# Edits to a minibinder against a 3-dehydroquinate synthase N-terminal domain-containing protein

Target, a Verrucomicrobiales protein or one domain of it: MIERPIHLELAHRIEFTRNLFSSENSVLADVIAKSDGDFPHRVIAYVDGGVVGGNQNLLRDISSWFSGRDGELELVESPIVLPGGEPCKNDWSLVPEIWRSISENSIDRHSFVMAIGGGAFLDLVGFAASTAHRGVRMIRIPTTSLSQGDGGVGVKNGVNFFGKKNFVYAGGINSGTFLT

Starting design, a 70-residue minibinder: GFKFNMEADEIVVYQDEDGEYVVKIYLAYSYMHIRPGTDDLEEMKRLVIQFFRMLGIDNLIERFLEAANQ

Structure prediction before any mutation:
């Protein structure tokens, strides 16, 4: 894979895989291993509450997958479940909450923010990751056909304010997207 | 609430082709792009300052006003 920054946008990787958190699946680990930084690569994970409701084993599977790769990867805490769906883009308080957990876990430019959910959820977490400190790398795992569309894998993360759709956007480098 | 010291490399304020204000904030590895949806300087300032305060990134207000008043 050749990674090239663009004039207005940073480099972006898109990967296709099945059963991302199966113990035999190394795709996520391989993508992270190509990144700069020393092992273990530290990851904070945010999961859309609607996805948890539809997949009872997801949180356990994520935790087990990371524990099987101790020494390469570190999941800094249990996956953090936040409300998703379009209304989450109007809940501006979620951004400082994500910034707080990033800060408390010492997530930095060599770490990763991983987000699993629908497009609105991914935009919310992406906004927070892009604006945390000097920008934190993000791994996007879209779970709906809409969020897997071209727009859902883009580098812009819009949040609503004052009743205005996409009052603010944020973007950054090293977005990874996994389509399952 | 939680205060977050956002380190901006550069803050740029300009008007687009329709005369509406755009605020672009460059970070080391990312950017933030604010579109308040107004062509009125004072309304733009008020909305952006309110936005910074609500998110707890008040540290940007002084530099933003310097950029807006150019």
């Amino acid at each position: 894979m050749i990674e090239r920054p663009i004039h207005l946008e940073l480099a972006h990787r898109i990967e296709f895989t099945r059963n991302l958190f199966s113990s035999e699946n190394s795709v996520l680990a391989d993508v992270i291993a190509k990144s700069d930084g020393d092992f273990p690569h530290r990851v904070i994970a945010y999961v859309d509450g609607g996805v948890v409701g539809g997949n009872q084993n997801l949180l356990r599977d994520i935790s087990s997958w990371f524990s099987g790769r101790d020494g390469e990867l570190e999941l800094v805490e249990s996956p953090i479940v936040l409300p998703g769906g379009e209304p989450c883009k109007n809940d501006w308080s979620l951004v400082p909450e994500i910034w707080r957990s990033i800060s408390e876990n010492s997530i930095d430019r060599h770490s990763f923010v991983m987000a699993i959910g629908g497009g609105a959820f991914l935009d919310l977490v992406g906004f927070a990751a892009s604006t945390a400190h000097r920008g934190v790398r993000m791994i996007r795992i879209p779970t709906t056909s809409l969020s897997q569309g071209d727009g859902g894998v883009g580098v812009k993360n819009g949040v609503n304010f004052f009743g205005k759709k996409n009052f603010v956007y944020a973007g950054g480098i090293n977005s990874g997207t996994f389509l399952t | 609430g939680f205060k977050f010291n956002m380190e901006a490399d550069e803050i740029v304020v300009y008007q687009d082709e329709d005369g509406e204000y755009v605020v672009k904030i460059y970070l080391a590895y990312s950017y933030m792009h604010i579109r308040p949806g107004t062509d009125d300087l004072e309304e733009m300032k008020r909305l952006v300052i309110q936005f910074f305060r609500m998110l707890g990134i008040d540290n940007l207000i002084e530099r933003f006003l310097e950029a807006a008043n150019q």

The site included the target's strand from F167 to G172, which paired with the binder's third strand through backbone hydrogen bonds. The binder's first helix lay against a hydrophobic patch formed by the target's W92, V95, P96, W99, F161 and F162. Binder loops reached target W99, R109 and the stretch from T131 to R134. All structures and binding outcomes described here came from computation, not measurement.

Mutant 1. H33E, in the binder's third strand, was level with the starting design by the score and was not kept. Histidine and glutamate both made a backbone hydrogen bond with target Y169. That bond does not involve the side chain, which probably explains why a negative charge was tolerated.

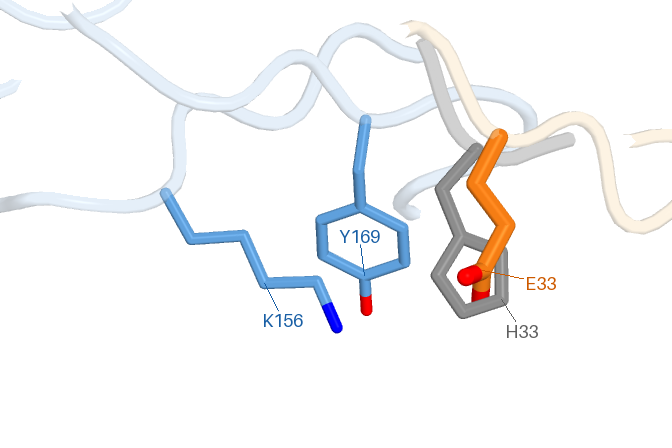
H33E, with the old side chain in gray, the new one in orange, and target K156 and Y169 in blue. The close-ups each come from a single predicted structure, whose polar contacts are dashed; some don't hold up in repeat predictions, and the text doesn't count them.

Mutant 2. I34E, one residue further along, was inferior by the score. Isoleucine had rested against target F167 and V168, whereas glutamate reached only V168. Neighboring side chains in a strand point in opposite directions, and this one faced a hydrophobic surface that probably suited a carboxylate poorly.

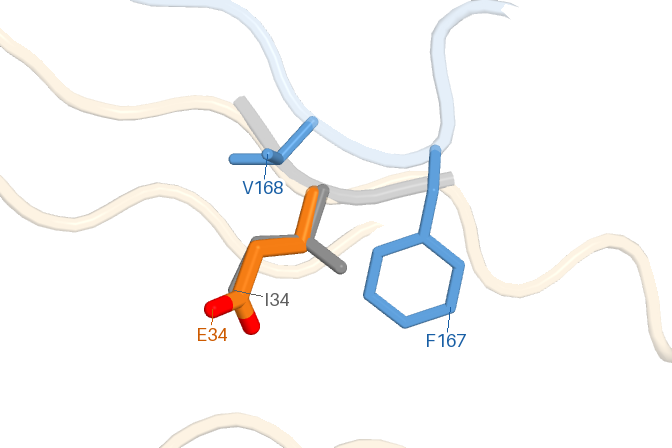
I34E beside target F167 and V168.

Mutant 3. The score ranked L55Q, in the binder's first helix, inferior to the starting design. Leucine had nestled among target W92, V95, P96, W99 and F161. With glutamine, the binder could not be placed reliably, so there were no new contacts to compare. A polar amide was likely a poor match for such a nonpolar patch.

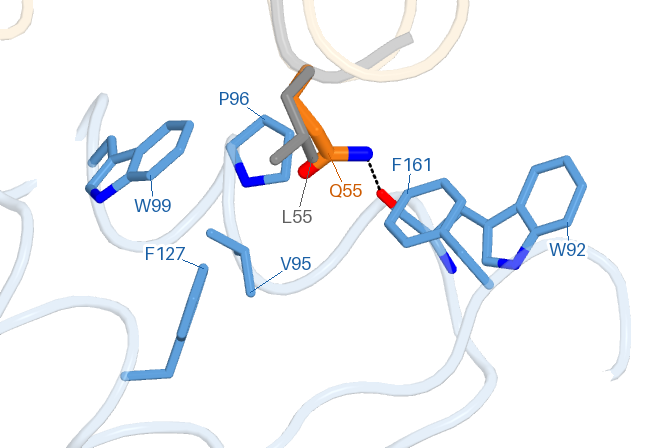
L55Q with target W92, V95, P96, W99, F127 and F161.

Mutant 4. S30G, at the start of the binder's third strand, was superior by the score and became the best design so far. Serine had touched target S130 and hydrogen-bonded to its backbone, while glycine only grazed target S130, R134, G135, G171 and G172. Elsewhere, binder E7 gained packing and a backbone hydrogen bond with target H133, and binder Y29 met target G135. Removing the side chain may have let the nearby loops settle closer to the target, outweighing the lost bond.

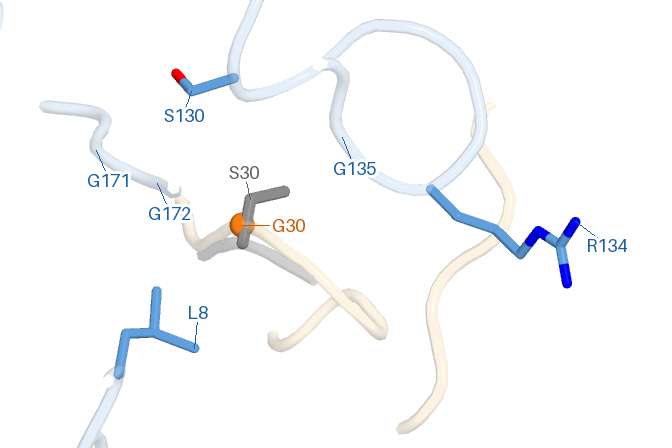
S30G with target S130, R134, G135, G171 and G172.

Mutant 5. G30I, at the same position, proved inferior by the score, and glycine stayed. Isoleucine turned glancing contact into packing against target F127, S130, G171 and I173. However, binder F4 and E7 both lost touch with target H133, and the E7 backbone bond disappeared. Taken with the serine result, this suggests that a side chain here hindered the seating of the binder's N-terminal loop, whatever it gained locally.

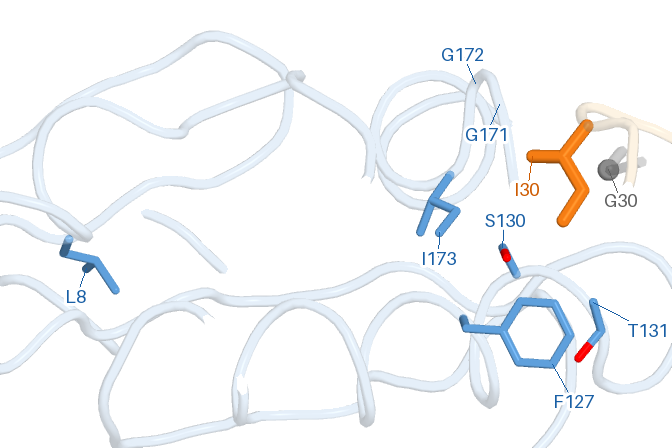
G30I with target F127, S130, G171 and I173 among the surrounding residues.

Mutant 6. I57N, in the loop after the binder's first helix, was far inferior to the best design so far by the score. Isoleucine had lain against target W99, and the asparagine mutant gave no dependable model of the complex. Nonpolar cover for the tryptophan ring may have been important, although the uncertain structure could not confirm this.

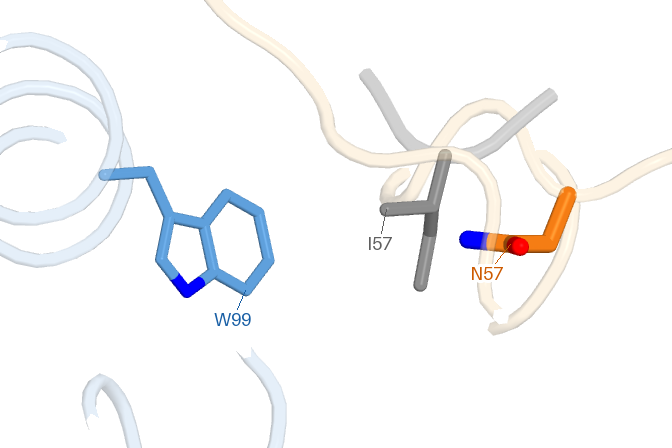
I57N beside target W99.

Mutant 7. By the score, Y31I in the binder's third strand was inferior. In the best design so far, tyrosine touched target I6, L8, A170 and G171, but isoleucine retained only the backbone hydrogen bond with G171. Binder H33 and R35 picked up contact with target Y169, while binder E7 stopped packing against target H133. The shorter, branched side chain apparently could not span the surface that the ring had covered.

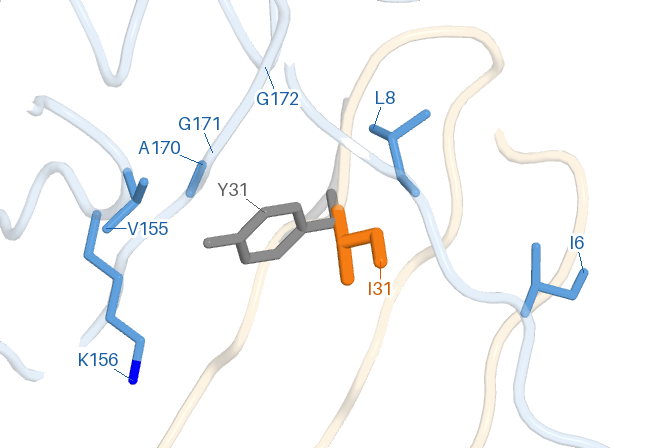
Y31I with target I6, L8, A170, G171 and their neighbors.

Mutant 8. R35I, at the end of the binder's third strand, left the score about the same and was not carried forward. The backbone hydrogen bond with target F167 persisted, isoleucine added contact with target Y169, and binder V12 reached target I2. The extra packing brought no clear gain in predicted binding, so this position seemed to contribute mainly through its backbone.

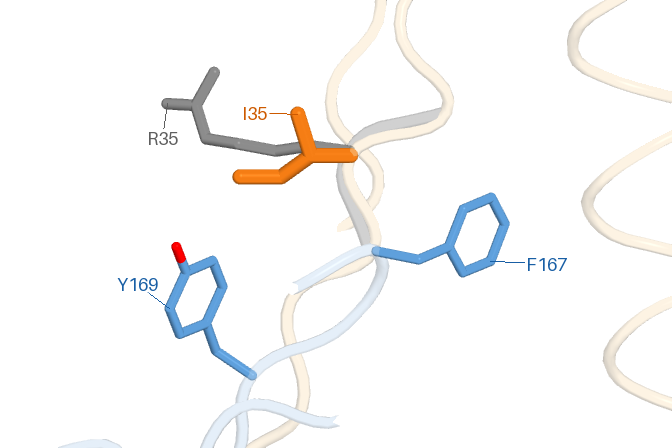
R35I beside target F167 and Y169.

Mutant 9. E10L, in the binder's first strand, came out inferior by the score. Glutamate had formed a salt bridge with target R4. Leucine still touched that arginine but could not pair with its charge, which was the likely cost. A contact gained between binder L55 and target W92 did not make up the difference.

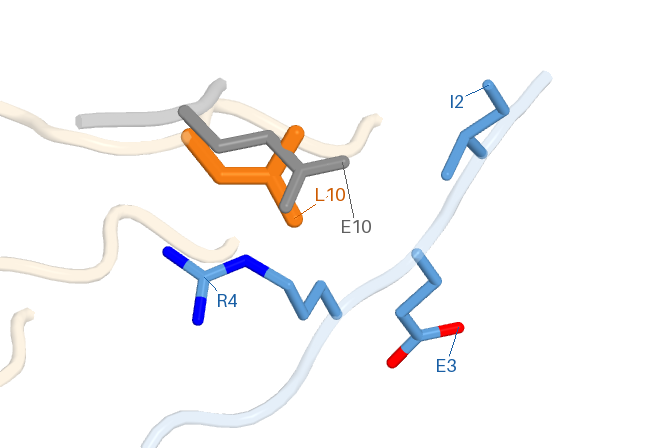
E10L with target I2, E3 and R4.

Mutant 10. Y31W, in the binder's third strand, was superior by the score and joined S30G in the best design so far. Tryptophan preserved the packing against target A170 and G171 and the backbone bond with G171. It traded tyrosine's contacts with target I6 and L8 for contacts with K156 and Y169. The order of tryptophan, tyrosine and then isoleucine suggests that a broad aromatic face suited this surface over the target's strand.

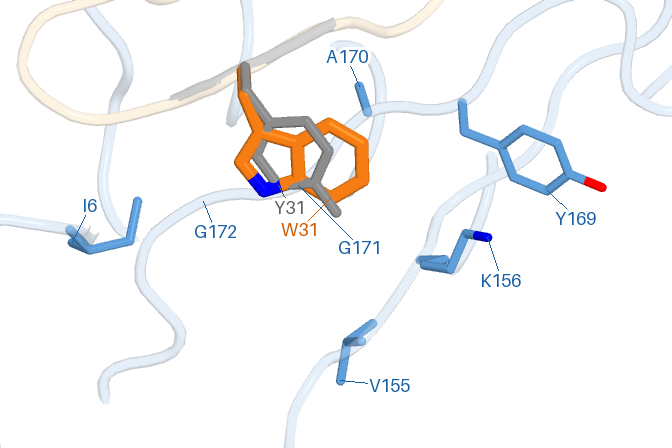
Y31W with target K156, Y169, A170, G171 and nearby residues.

Mutant 11. M32G, in the middle of the binder's third strand, was far inferior by the score. Methionine had reached target F127, T131 and V168, bridging a helix and the paired strand, whereas glycine merely brushed target Y169 and A170. The edit probably left a hydrophobic space empty, and glycine's flexibility may also have weakened the binder's strand. The residue that helped at position 30 was thus costly only two places along.

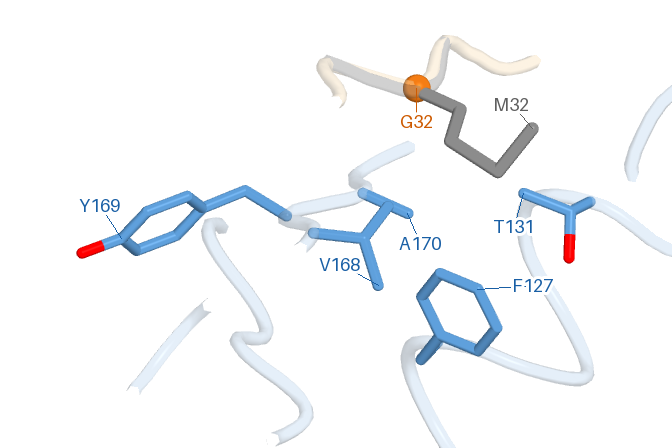
M32G with target F127, T131, V168, Y169 and A170.

Mutant 12. Y29F, in the loop before the binder's third strand, gave a design that was inferior by the score. Phenylalanine maintained the contacts with target R109, R134, G135 and I173, along with the backbone bond to R134. Lacking the hydroxyl, it lost the hydrogen bond to target R109. That was a plausible cause, though binder Y26 also lost contact with target R4.

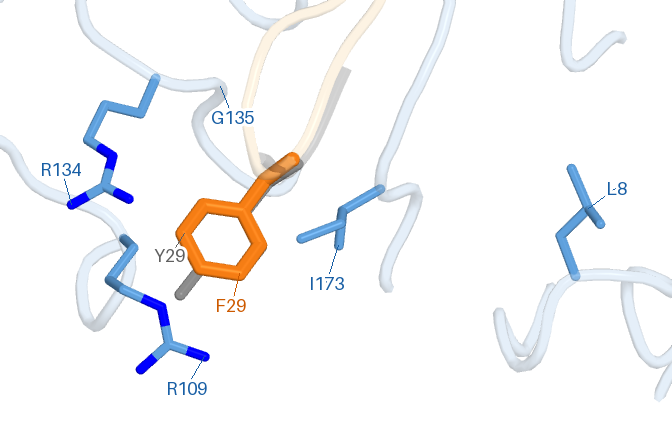
Y29F with target L8, R109, R134, G135 and I173.

Mutant 13. The score rated F4M, in the binder's N-terminal loop, superior, and the edit was carried forward with S30G and Y31W. Methionine touched target W99, A132 and H133, just as phenylalanine had, and binder F2 gained contact with target S103. A flexible nonpolar chain may have let the loop fit more closely, but the contacts at position 4 did not themselves explain the gain.

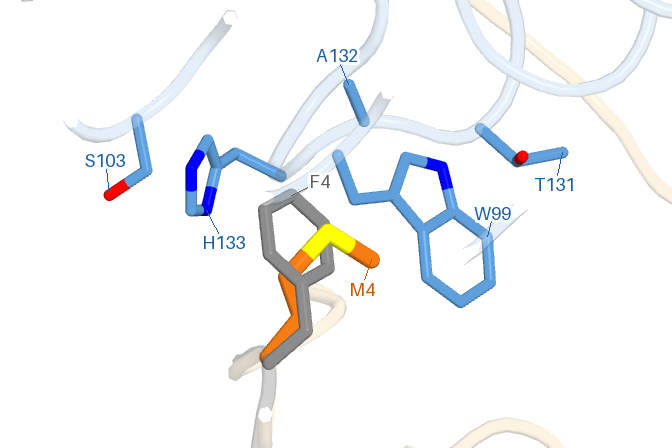
F4M with target W99, S103, T131, A132 and H133.

Mutant 14. F51N, in the binder's first helix, was comparable to the best design so far by the score and was not adopted. Asparagine stayed in touch with target F161, F162 and F167 but no longer reached V168, and binder L55 lost target W92 and P96. The contacts did not explain why this loss of hydrophobic packing was tolerated.

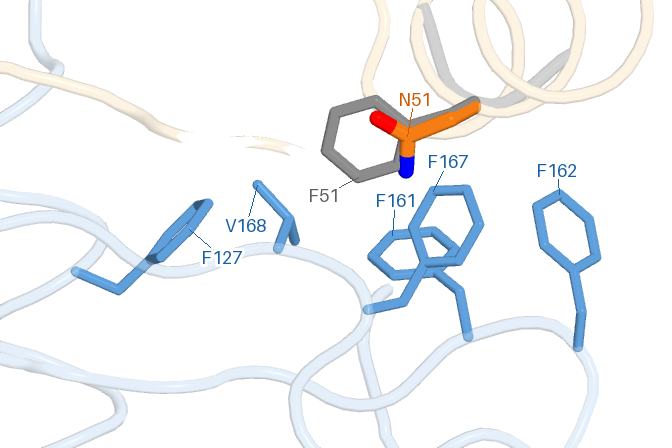
F51N with target F127, F161, F162, F167 and V168.

Mutant 15. Q50K, in the same helix, made little difference to the score, so glutamine remained. Both residues leaned against target F162. Each has a run of methylene groups ending in a polar tip, and that shared stem may have been all the contact required.

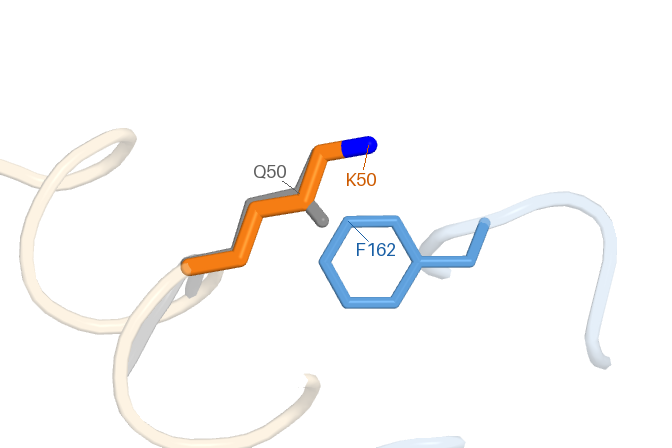
Q50K beside target F162.

Mutant 16. M54Q, a turn further along the binder's helix, roughly tied with the best design so far by the score and was not kept. Methionine had touched target W92, F161 and F162, while glutamine touched only F161. Those lost contacts appeared to matter little, in contrast to neighboring binder position 55, where glutamine was inferior.

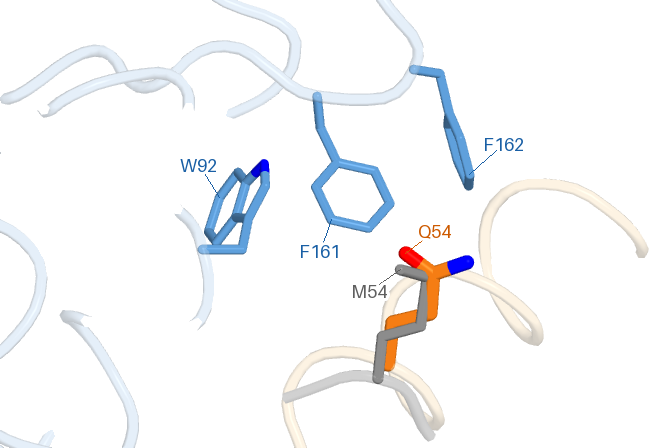
M54Q with target W92, F161 and F162.

The best design overall carried F4M, S30G and Y31W. It was far superior to the starting design by the score, and its interface was predicted with confidence.

Final design: GFKMNMEADEIVVYQDEDGEYVVKIYLAYGWMHIRPGTDDLEEMKRLVIQFFRMLGIDNLIERFLEAANQ

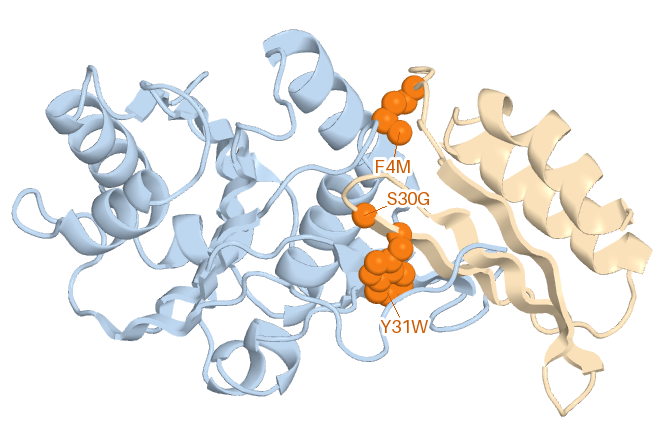
The whole final complex, with the target in pale blue, the binder in pale orange, and the side chains that differ from the start as orange spheres.

For this target, the predictions favored a binder strand paired with target F167, Y169 and G171, with distinct needs along its length. They preferred glycine at binder position 30, tryptophan at 31 over target K156 and Y169, and nonpolar side chains at 32 and 34, here methionine and isoleucine, against the surface around target V168. Beyond the strand, they favored hydrophobic cover of target W99 and its surroundings by binder M4, L55 and I57. They also favored two polar pairings, binder Y29 with target R109 and binder E10 with target R4.

Binder positions 33, 35, 50, 51 and 54 each tolerated the one replacement tried. The predictions argued against serine or isoleucine at 30, loss of the ring at 31, a negative charge at 34, a polar amide at 55, and removal of the hydroxyl at 29 or the charge at 10. They weighed most heavily against stripping the side chain from position 32 or making position 57 polar.